The surface covered by this binder lay on the RST domain of SRO4, a probable inactive poly [ADP-ribose] polymerase from Arabidopsis thaliana. It combined a short exposed strand with a helical face whose hydrophobic side chains were bordered by charged ones. An 87-residue minibinder laid its β-sheet across the helices and paired one of its own strands with the target's.

Target sequence: KNPKSPWISFPVLINSISKFLNQSQIRLIHKHYKEHQDRRISRCELIQRLRSITGDSLLVQIIKSVGQKVHK

Starting binder: MDEELLRLAERALREVFSDNPSLARKLVRAVEEFLSNELKKKWYIVVTDDGDEVPLYVEVRGDVLTILVFKGEGVPVFILRRRGSSQ

In silico complex, binder last:
Amino acid sequence: KNPKSPWISFPVLINSISKFLNQSQIRLIHKHYKEHQDRRISRCELIQRLRSITGDSLLVQIIKSVGQKVHK
Amino acid sequence: MDEELLRLAERALREVFSDNPSLARKLVRAVEEFLSNELKKKWYIVVTDDGDEVPLYVEVRGDVLTILVFKGEGVPVFILRRRGSSQ
Repeated sequence: KNPKSPWISFPVLINSISKFLNQSQIRLIHKHYKEHQDRRISRCELIQRLRSITGDSLLVQIIKSVGQKVHK
Repeated sequence: MDEELLRLAERALREVFSDNPSLARKLVRAVEEFLSNELKKKWYIVVTDDGDEVPLYVEVRGDVLTILVFKGEGVPVFILRRRGSSQ
């Protein structure tokens, strides 16, 4: 169902994160996202892998920035 | 504990997750725990009745409560501002 609050899709999130990553990291994130789409890893595992690649601070900052622009 | 922020969070979470009241209740309880613990633990995993693990991030900066819910194929974002003296 479509949420009524600002909502960031995983493709948009991954594109936003990619601006801060090198090509090896970008390929790794896309690999993990594909594994999730194939149901080989859970959403919780996908998020843990994103946190490992970006660190919590950067990940949260990116999500807040994208969410605030949509919210405004 | 900031009761206004909790009330705002409860209303927003129940509205967005109106089709899953059990999840909404669990999310509200996690936000309540966060607000009672003075910002010490920011990451939570909320488990739905059917076993889905939903990561949750919460933080407060000034009058603004930020909630990130990792449910479905994206991230619902809640940015909620206490308005106790203005407006």

All structures and effects on binding described here were computed, and none was measured. Each round made one edit to the working design, the best binder up to that point.

## Round 1: position 15

Changing glutamate 15 to arginine was slightly favored by the calculation, and the edit was kept. Both side chains, on the binder's first helix, only grazed target Lys4, so the contacts did not explain the gain.

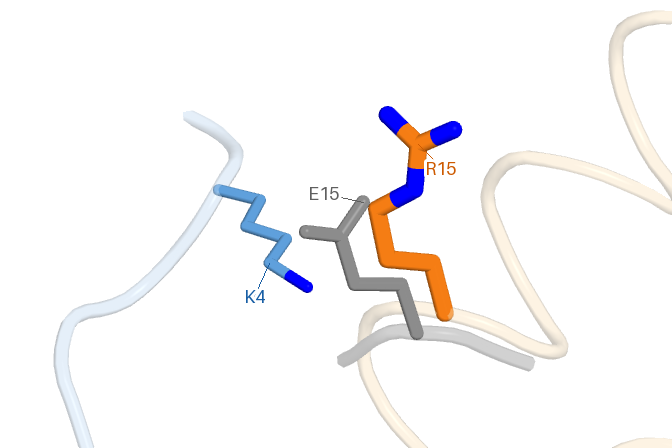
Glutamate 15 to arginine near target Lys4, with the old side chain in gray, the new one in orange and the target in blue. Each close-up shows one of several predicted models, with close polar atoms joined by dashes; some don't hold up in repeat predictions, and the text doesn't count them.

## Round 2: position 85

Serine 85 to alanine left predicted affinity about the same and was set aside. Neither residue in this binder loop made lasting contact with the target, so the hydroxyl probably had little to contribute.

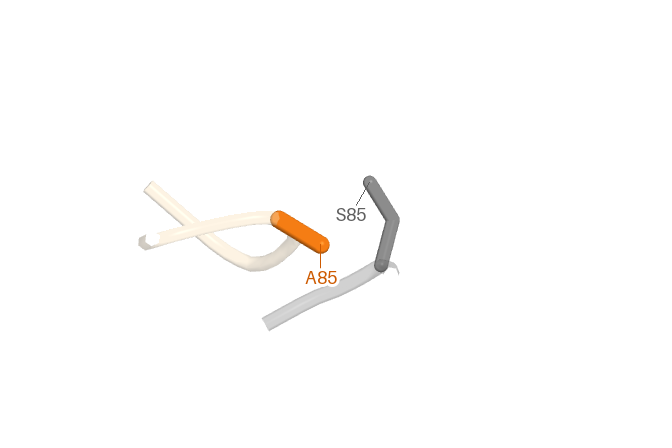
Serine 85 to alanine, with no target residue near enough to be drawn.

## Round 3: position 43

With tryptophan 43 to arginine, predicted affinity decreased sharply. From the binder's first strand, the tryptophan had rested against target Ile47, Arg51 and Asp56 and hydrogen-bonded to Asp56. The arginine variant could not be placed reliably on the target. Although arginine can pair with aspartate, it probably could not replace the broad indole surface, and target Arg51 may have repelled it.

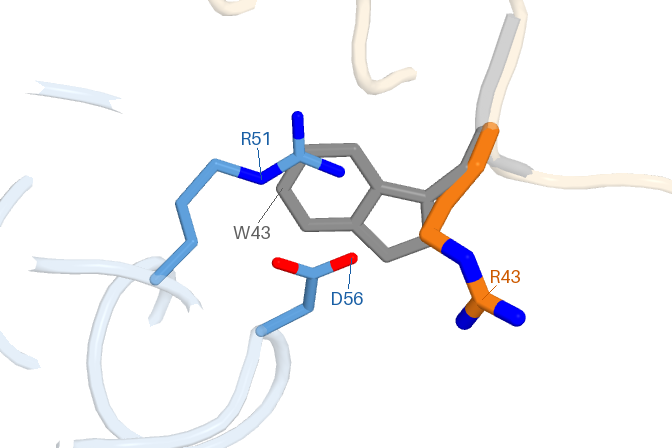
Tryptophan 43 to arginine near target Arg51 and Asp56, with the old binder laid onto the new pose.

## Round 4: position 70

The calculation strongly disfavored phenylalanine 70 to isoleucine. On the binder's third strand, phenylalanine had bridged target Ile47 and Ile63 and made a backbone hydrogen bond to target Arg43. Isoleucine touched target Phe10, Arg43 and Ile47 but no longer reached Ile63, and binder Trp43 lost its hold on target Asp56. The shorter, branched side chain apparently changed how the sheet sat on the helices.

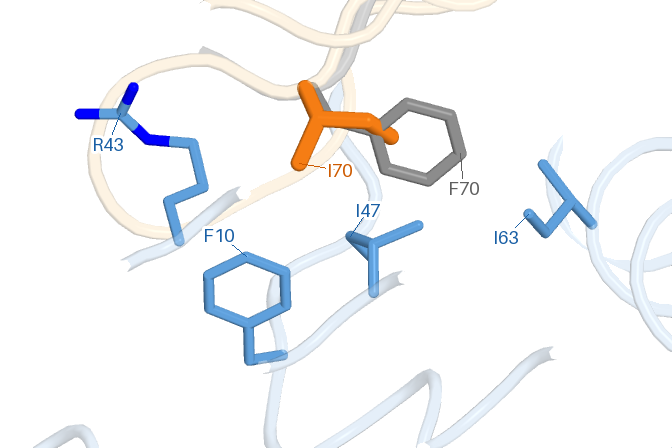
Phenylalanine 70 to isoleucine among target Phe10, Arg43, Ile47 and Ile63.

## Round 5: position 73

Glutamate 73 to arginine was predicted to be slightly harmful. This binder loop residue kept its main-chain hydrogen bond with target Phe10. The small cost may have arisen elsewhere, for instance where binder Pro55 parted from target Ile47.

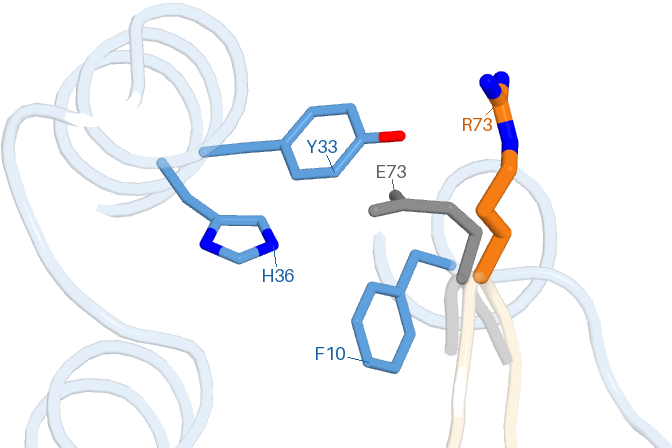
Glutamate 73 to arginine beside target Phe10, Tyr33 and His36.

## Round 6: position 53

Shortening glutamate 53 to aspartate was predicted to be harmless, but offered no gain and was not kept. Both residues, on the binder's second strand, made a backbone hydrogen bond to target Arg43, which seemed indifferent to their length. Aspartate also touched target Cys44, without evident benefit.

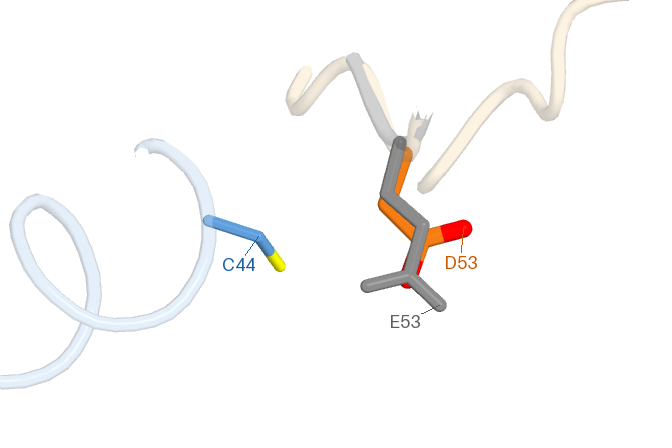
Glutamate 53 to aspartate next to target Cys44.

## Round 7: position 75

Predicted affinity decreased on changing valine 75 to arginine. Valine, on the binder's fourth strand, had paired its backbone with target Ile8 and leaned on target Phe10. Arginine lost both interactions and lay along target Trp7, Ile8 and Ser9. A long, charged side chain seemed poorly suited to this hydrophobic junction between strands.

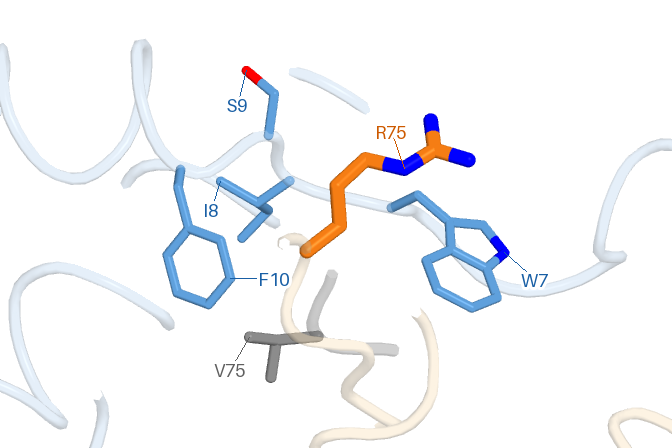
Valine 75 to arginine with target Trp7, Ile8, Ser9 and Phe10, the old binder superimposed on the new pose.

## Round 8: position 73

Glutamate 73 to aspartate made no appreciable difference to predicted affinity, and glutamate stayed. Aspartate preserved the main-chain bond with target Phe10, nestled against that residue and hydrogen-bonded to target Tyr33. A new surface hydrogen bond often adds little, since it replaces bonds to water.

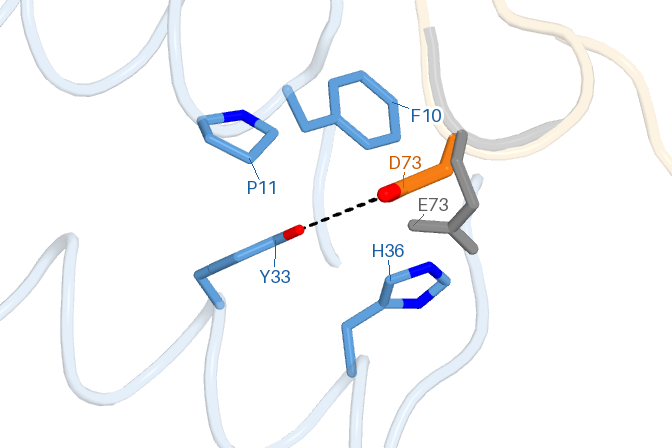
Glutamate 73 to aspartate with target Phe10, Pro11, Tyr33 and His36.

## Round 9: position 43

Tryptophan 43 to glutamate was predicted to be very harmful. The indole that had covered target Ile47, Arg51 and Asp56 was gone, and the modelled complex became too uncertain to interpret. Since both charges had now failed here, the likely need was for the ring's packing and its hydrogen bond to target Asp56.

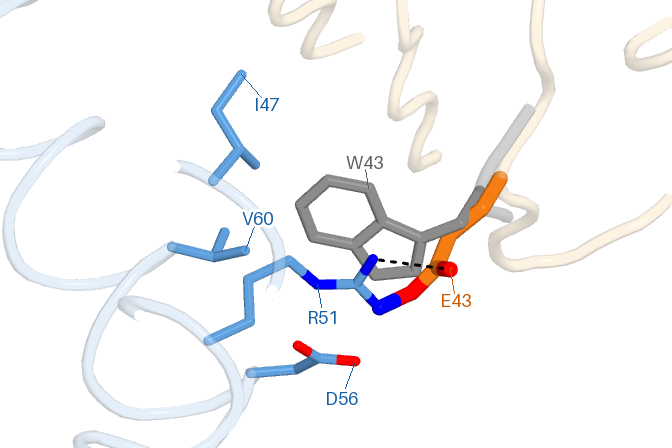
Tryptophan 43 to glutamate facing target Ile47, Arg51, Asp56 and Val60.

## Round 10: position 55

Proline 55 to valine was disfavored by the calculation. Both residues met target Cys44 and Ile47 from the binder's second strand, so their direct contacts did not explain the loss. Proline's ring may have held a local backbone shape that valine could not maintain.

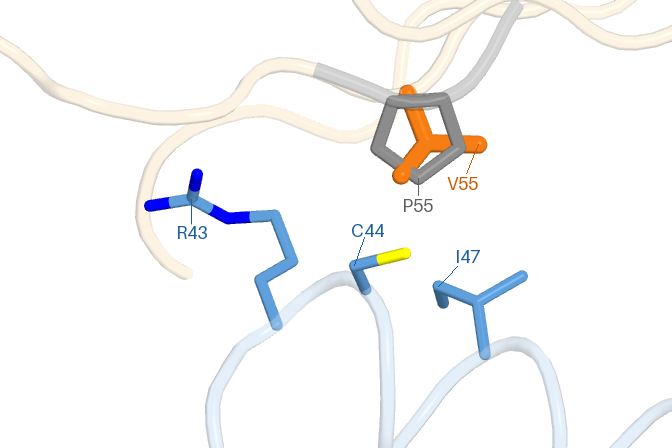
Proline 55 to valine near target Arg43, Cys44 and Ile47.

## Round 11: position 75

Changing valine 75 to methionine decreased predicted affinity. Methionine retained the backbone pairing with target Ile8 and the contact with Phe10, and also reached target Ile63. Across the sheet, however, binder Ile45 separated from target Cys44, and binder Pro55 from target Ile47. Together with the arginine result, this suggested that a long side chain here unsettled the fit even when uncharged.

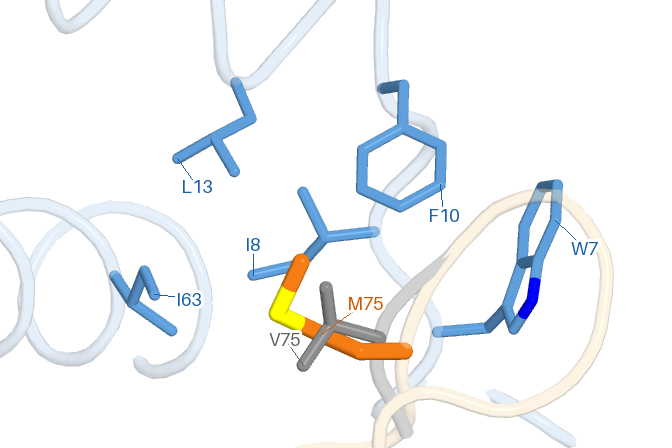
Valine 75 to methionine among target Trp7, Ile8, Phe10, Leu13 and Ile63.

## Round 12: position 78

The calculation was indifferent to phenylalanine 78 to histidine, which was not adopted. Either ring lay against target Ser5 from the binder's fourth strand, and histidine added a hydrogen bond to it. This small polar neighbor appeared to accept both.

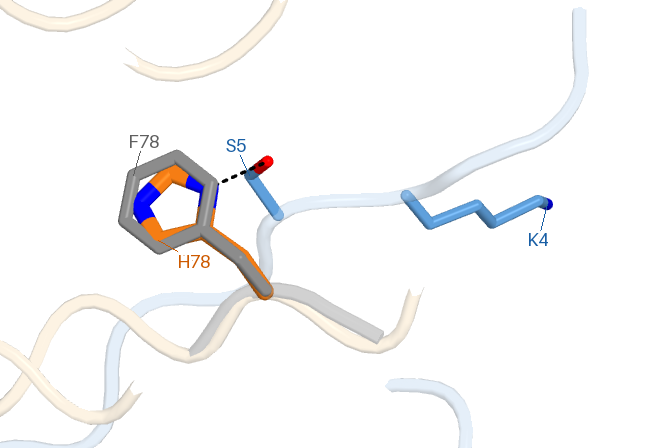
Phenylalanine 78 to histidine beside target Lys4 and Ser5.

## Round 13: position 66

Threonine 66 to tyrosine was predicted to be harmless, and the working design stayed as it was. Both residues touched target Lys64 from the binder's third strand. A flexible lysine could probably accommodate the larger ring without offering it a pocket.

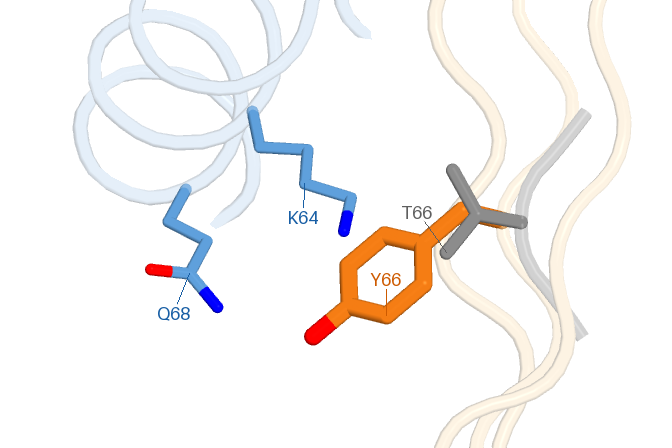
Threonine 66 to tyrosine near target Lys64 and Gln68.

## Round 14: position 70

A large decrease in predicted affinity followed phenylalanine 70 to leucine. Where phenylalanine had spanned target Ile47 and Ile63, leucine yielded no trustworthy arrangement of the two proteins. With isoleucine also faring badly, hydrophobicity alone seemed insufficient, and the ring's reach and flat shape probably mattered.

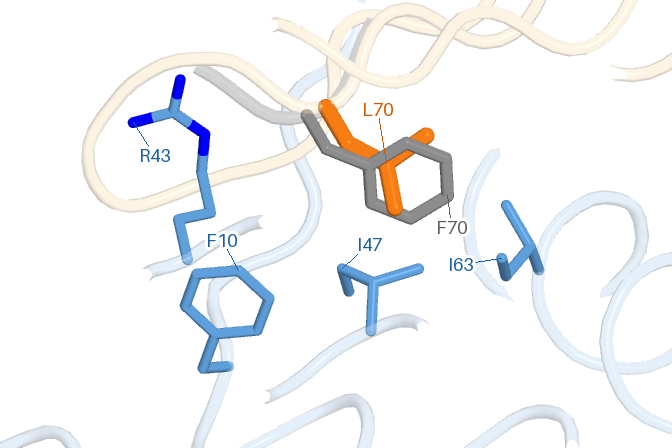
Phenylalanine 70 to leucine with target Phe10, Arg43, Ile47 and Ile63.

## Round 15: position 71

Lysine 71 to histidine was predicted to be helpful and joined Arg15 in the working design. Lysine, on the binder's third strand, had held a positive charge close to target Arg43. Histidine, mostly uncharged at neutral pH, only brushed target Trp7 and Arg43, making relief of repulsion the likely benefit. Nearby, binder Glu73 gained contact with target Phe10 and a hydrogen bond to target His36, although binder Phe70 lost its backbone bond to target Arg43.

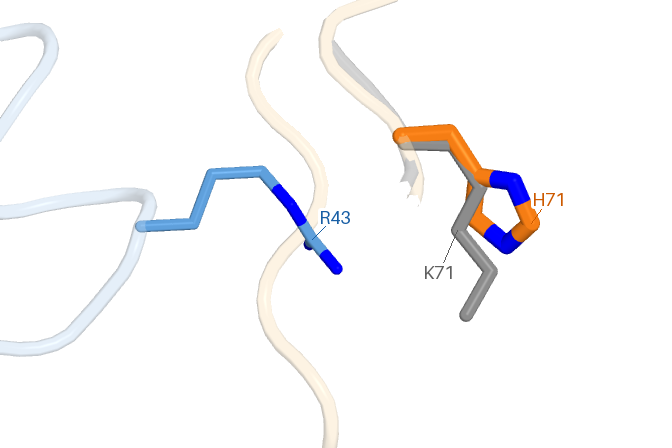
Lysine 71 to histidine beside target Arg43.

## Round 16: position 73

Glutamate 73 to phenylalanine was neither favored nor disfavored by the calculation, and was not carried forward. The hydrogen bond to target His36 and the packing against target Phe10 disappeared, while the main-chain bond with Phe10 remained. That bond survived every substitution here, which may explain why the side chain mattered little.

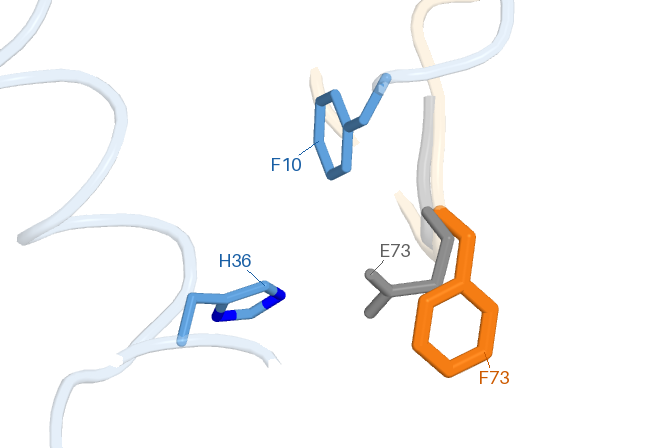
Glutamate 73 to phenylalanine near target Phe10 and His36.

## Round 17: position 77

Predicted affinity held steady with valine 77 to threonine, so valine remained. The similarly shaped threonine kept the backbone hydrogen bonds from the binder's fourth strand to target Ser5 and Pro6, but gave up contact with target Ile8. The backbone seemed to matter more than that packing.

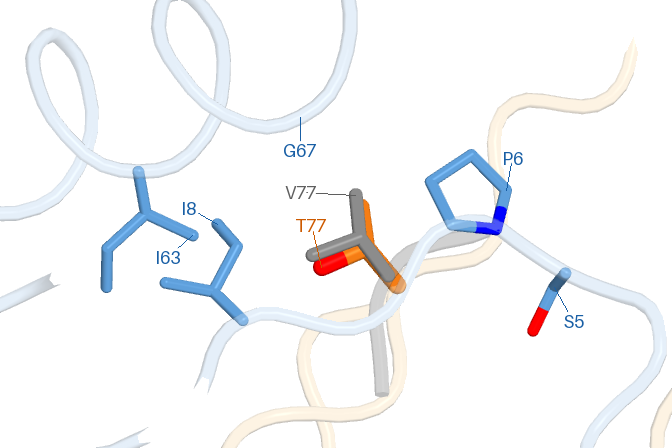
Valine 77 to threonine with target Ser5, Pro6, Ile8, Ile63 and Gly67.

## Round 18: position 76

Proline 76 to histidine increased predicted affinity and was kept. Both residues lay against target Trp7 from the binder's fourth strand, but the surrounding fit shifted. Binder Val75 exchanged its packing with target Phe10 for Ile8 and Ile63, and binder Trp43 gained contact with target Ile47. Histidine may have offered the target's tryptophan a better ring partner, or removing proline may have let the strand settle.

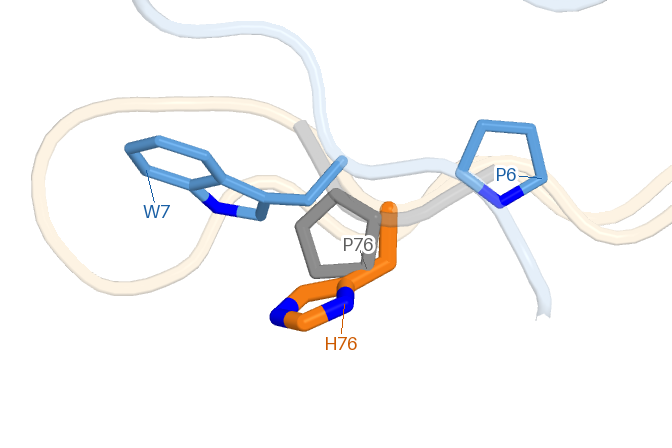
Proline 76 to histidine next to target Pro6 and Trp7.

## What the target asked of a binder

The best design combined glutamate 15 to arginine, lysine 71 to histidine and proline 76 to histidine. The calculation strongly favored it over the start and modelled its interface with confidence.

Final binder: MDEELLRLAERALRRVFSDNPSLARKLVRAVEEFLSNELKKKWYIVVTDDGDEVPLYVEVRGDVLTILVFHGEGVHVFILRRRGSSQ

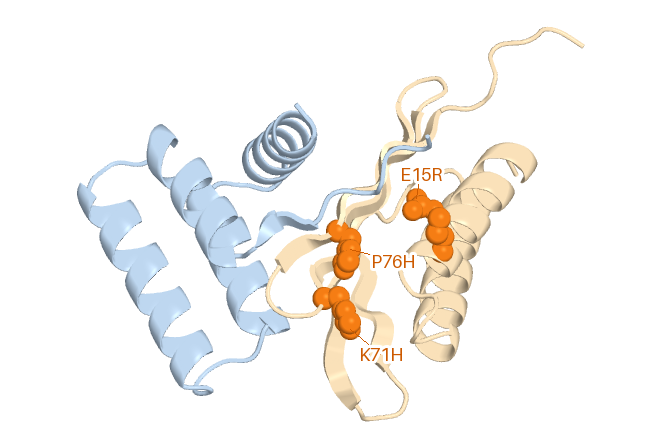
The whole final complex, with the target in pale blue, the binder in pale orange and the side chains that differ from the start as orange spheres.

Over the helices, the predictions favored two aromatic anchors: binder Trp43 against target Ile47, Arg51 and Asp56, and binder Phe70 across target Ile47 and Ile63. Charged replacements for the first and aliphatic replacements for the second were the costliest edits. Proline was preferred to valine at binder position 55, over target Cys44 and Ile47. Binder Tyr57 and Leu68 covered target Val60, and binder Glu59 formed a salt bridge with target Lys64, although none of these was varied.

Along the target's strand and its flanks, the favored design paired the backbone of binder residues 73, 75 and 77 with target Phe10, Ile8 and Pro6. Compact valine at 75 did better than longer side chains, and histidine at 76 did better than proline beside target Trp7. At binder position 71, histidine was preferred to lysine, which argued against placing positive charge next to target Arg43. The substitutions tried at binder positions 53, 66, 73, 77, 78 and 85 changed little. Overall, the predictions favored keeping the aromatic anchors and strand pairing intact while avoiding extra length at 75 and like charge at 71.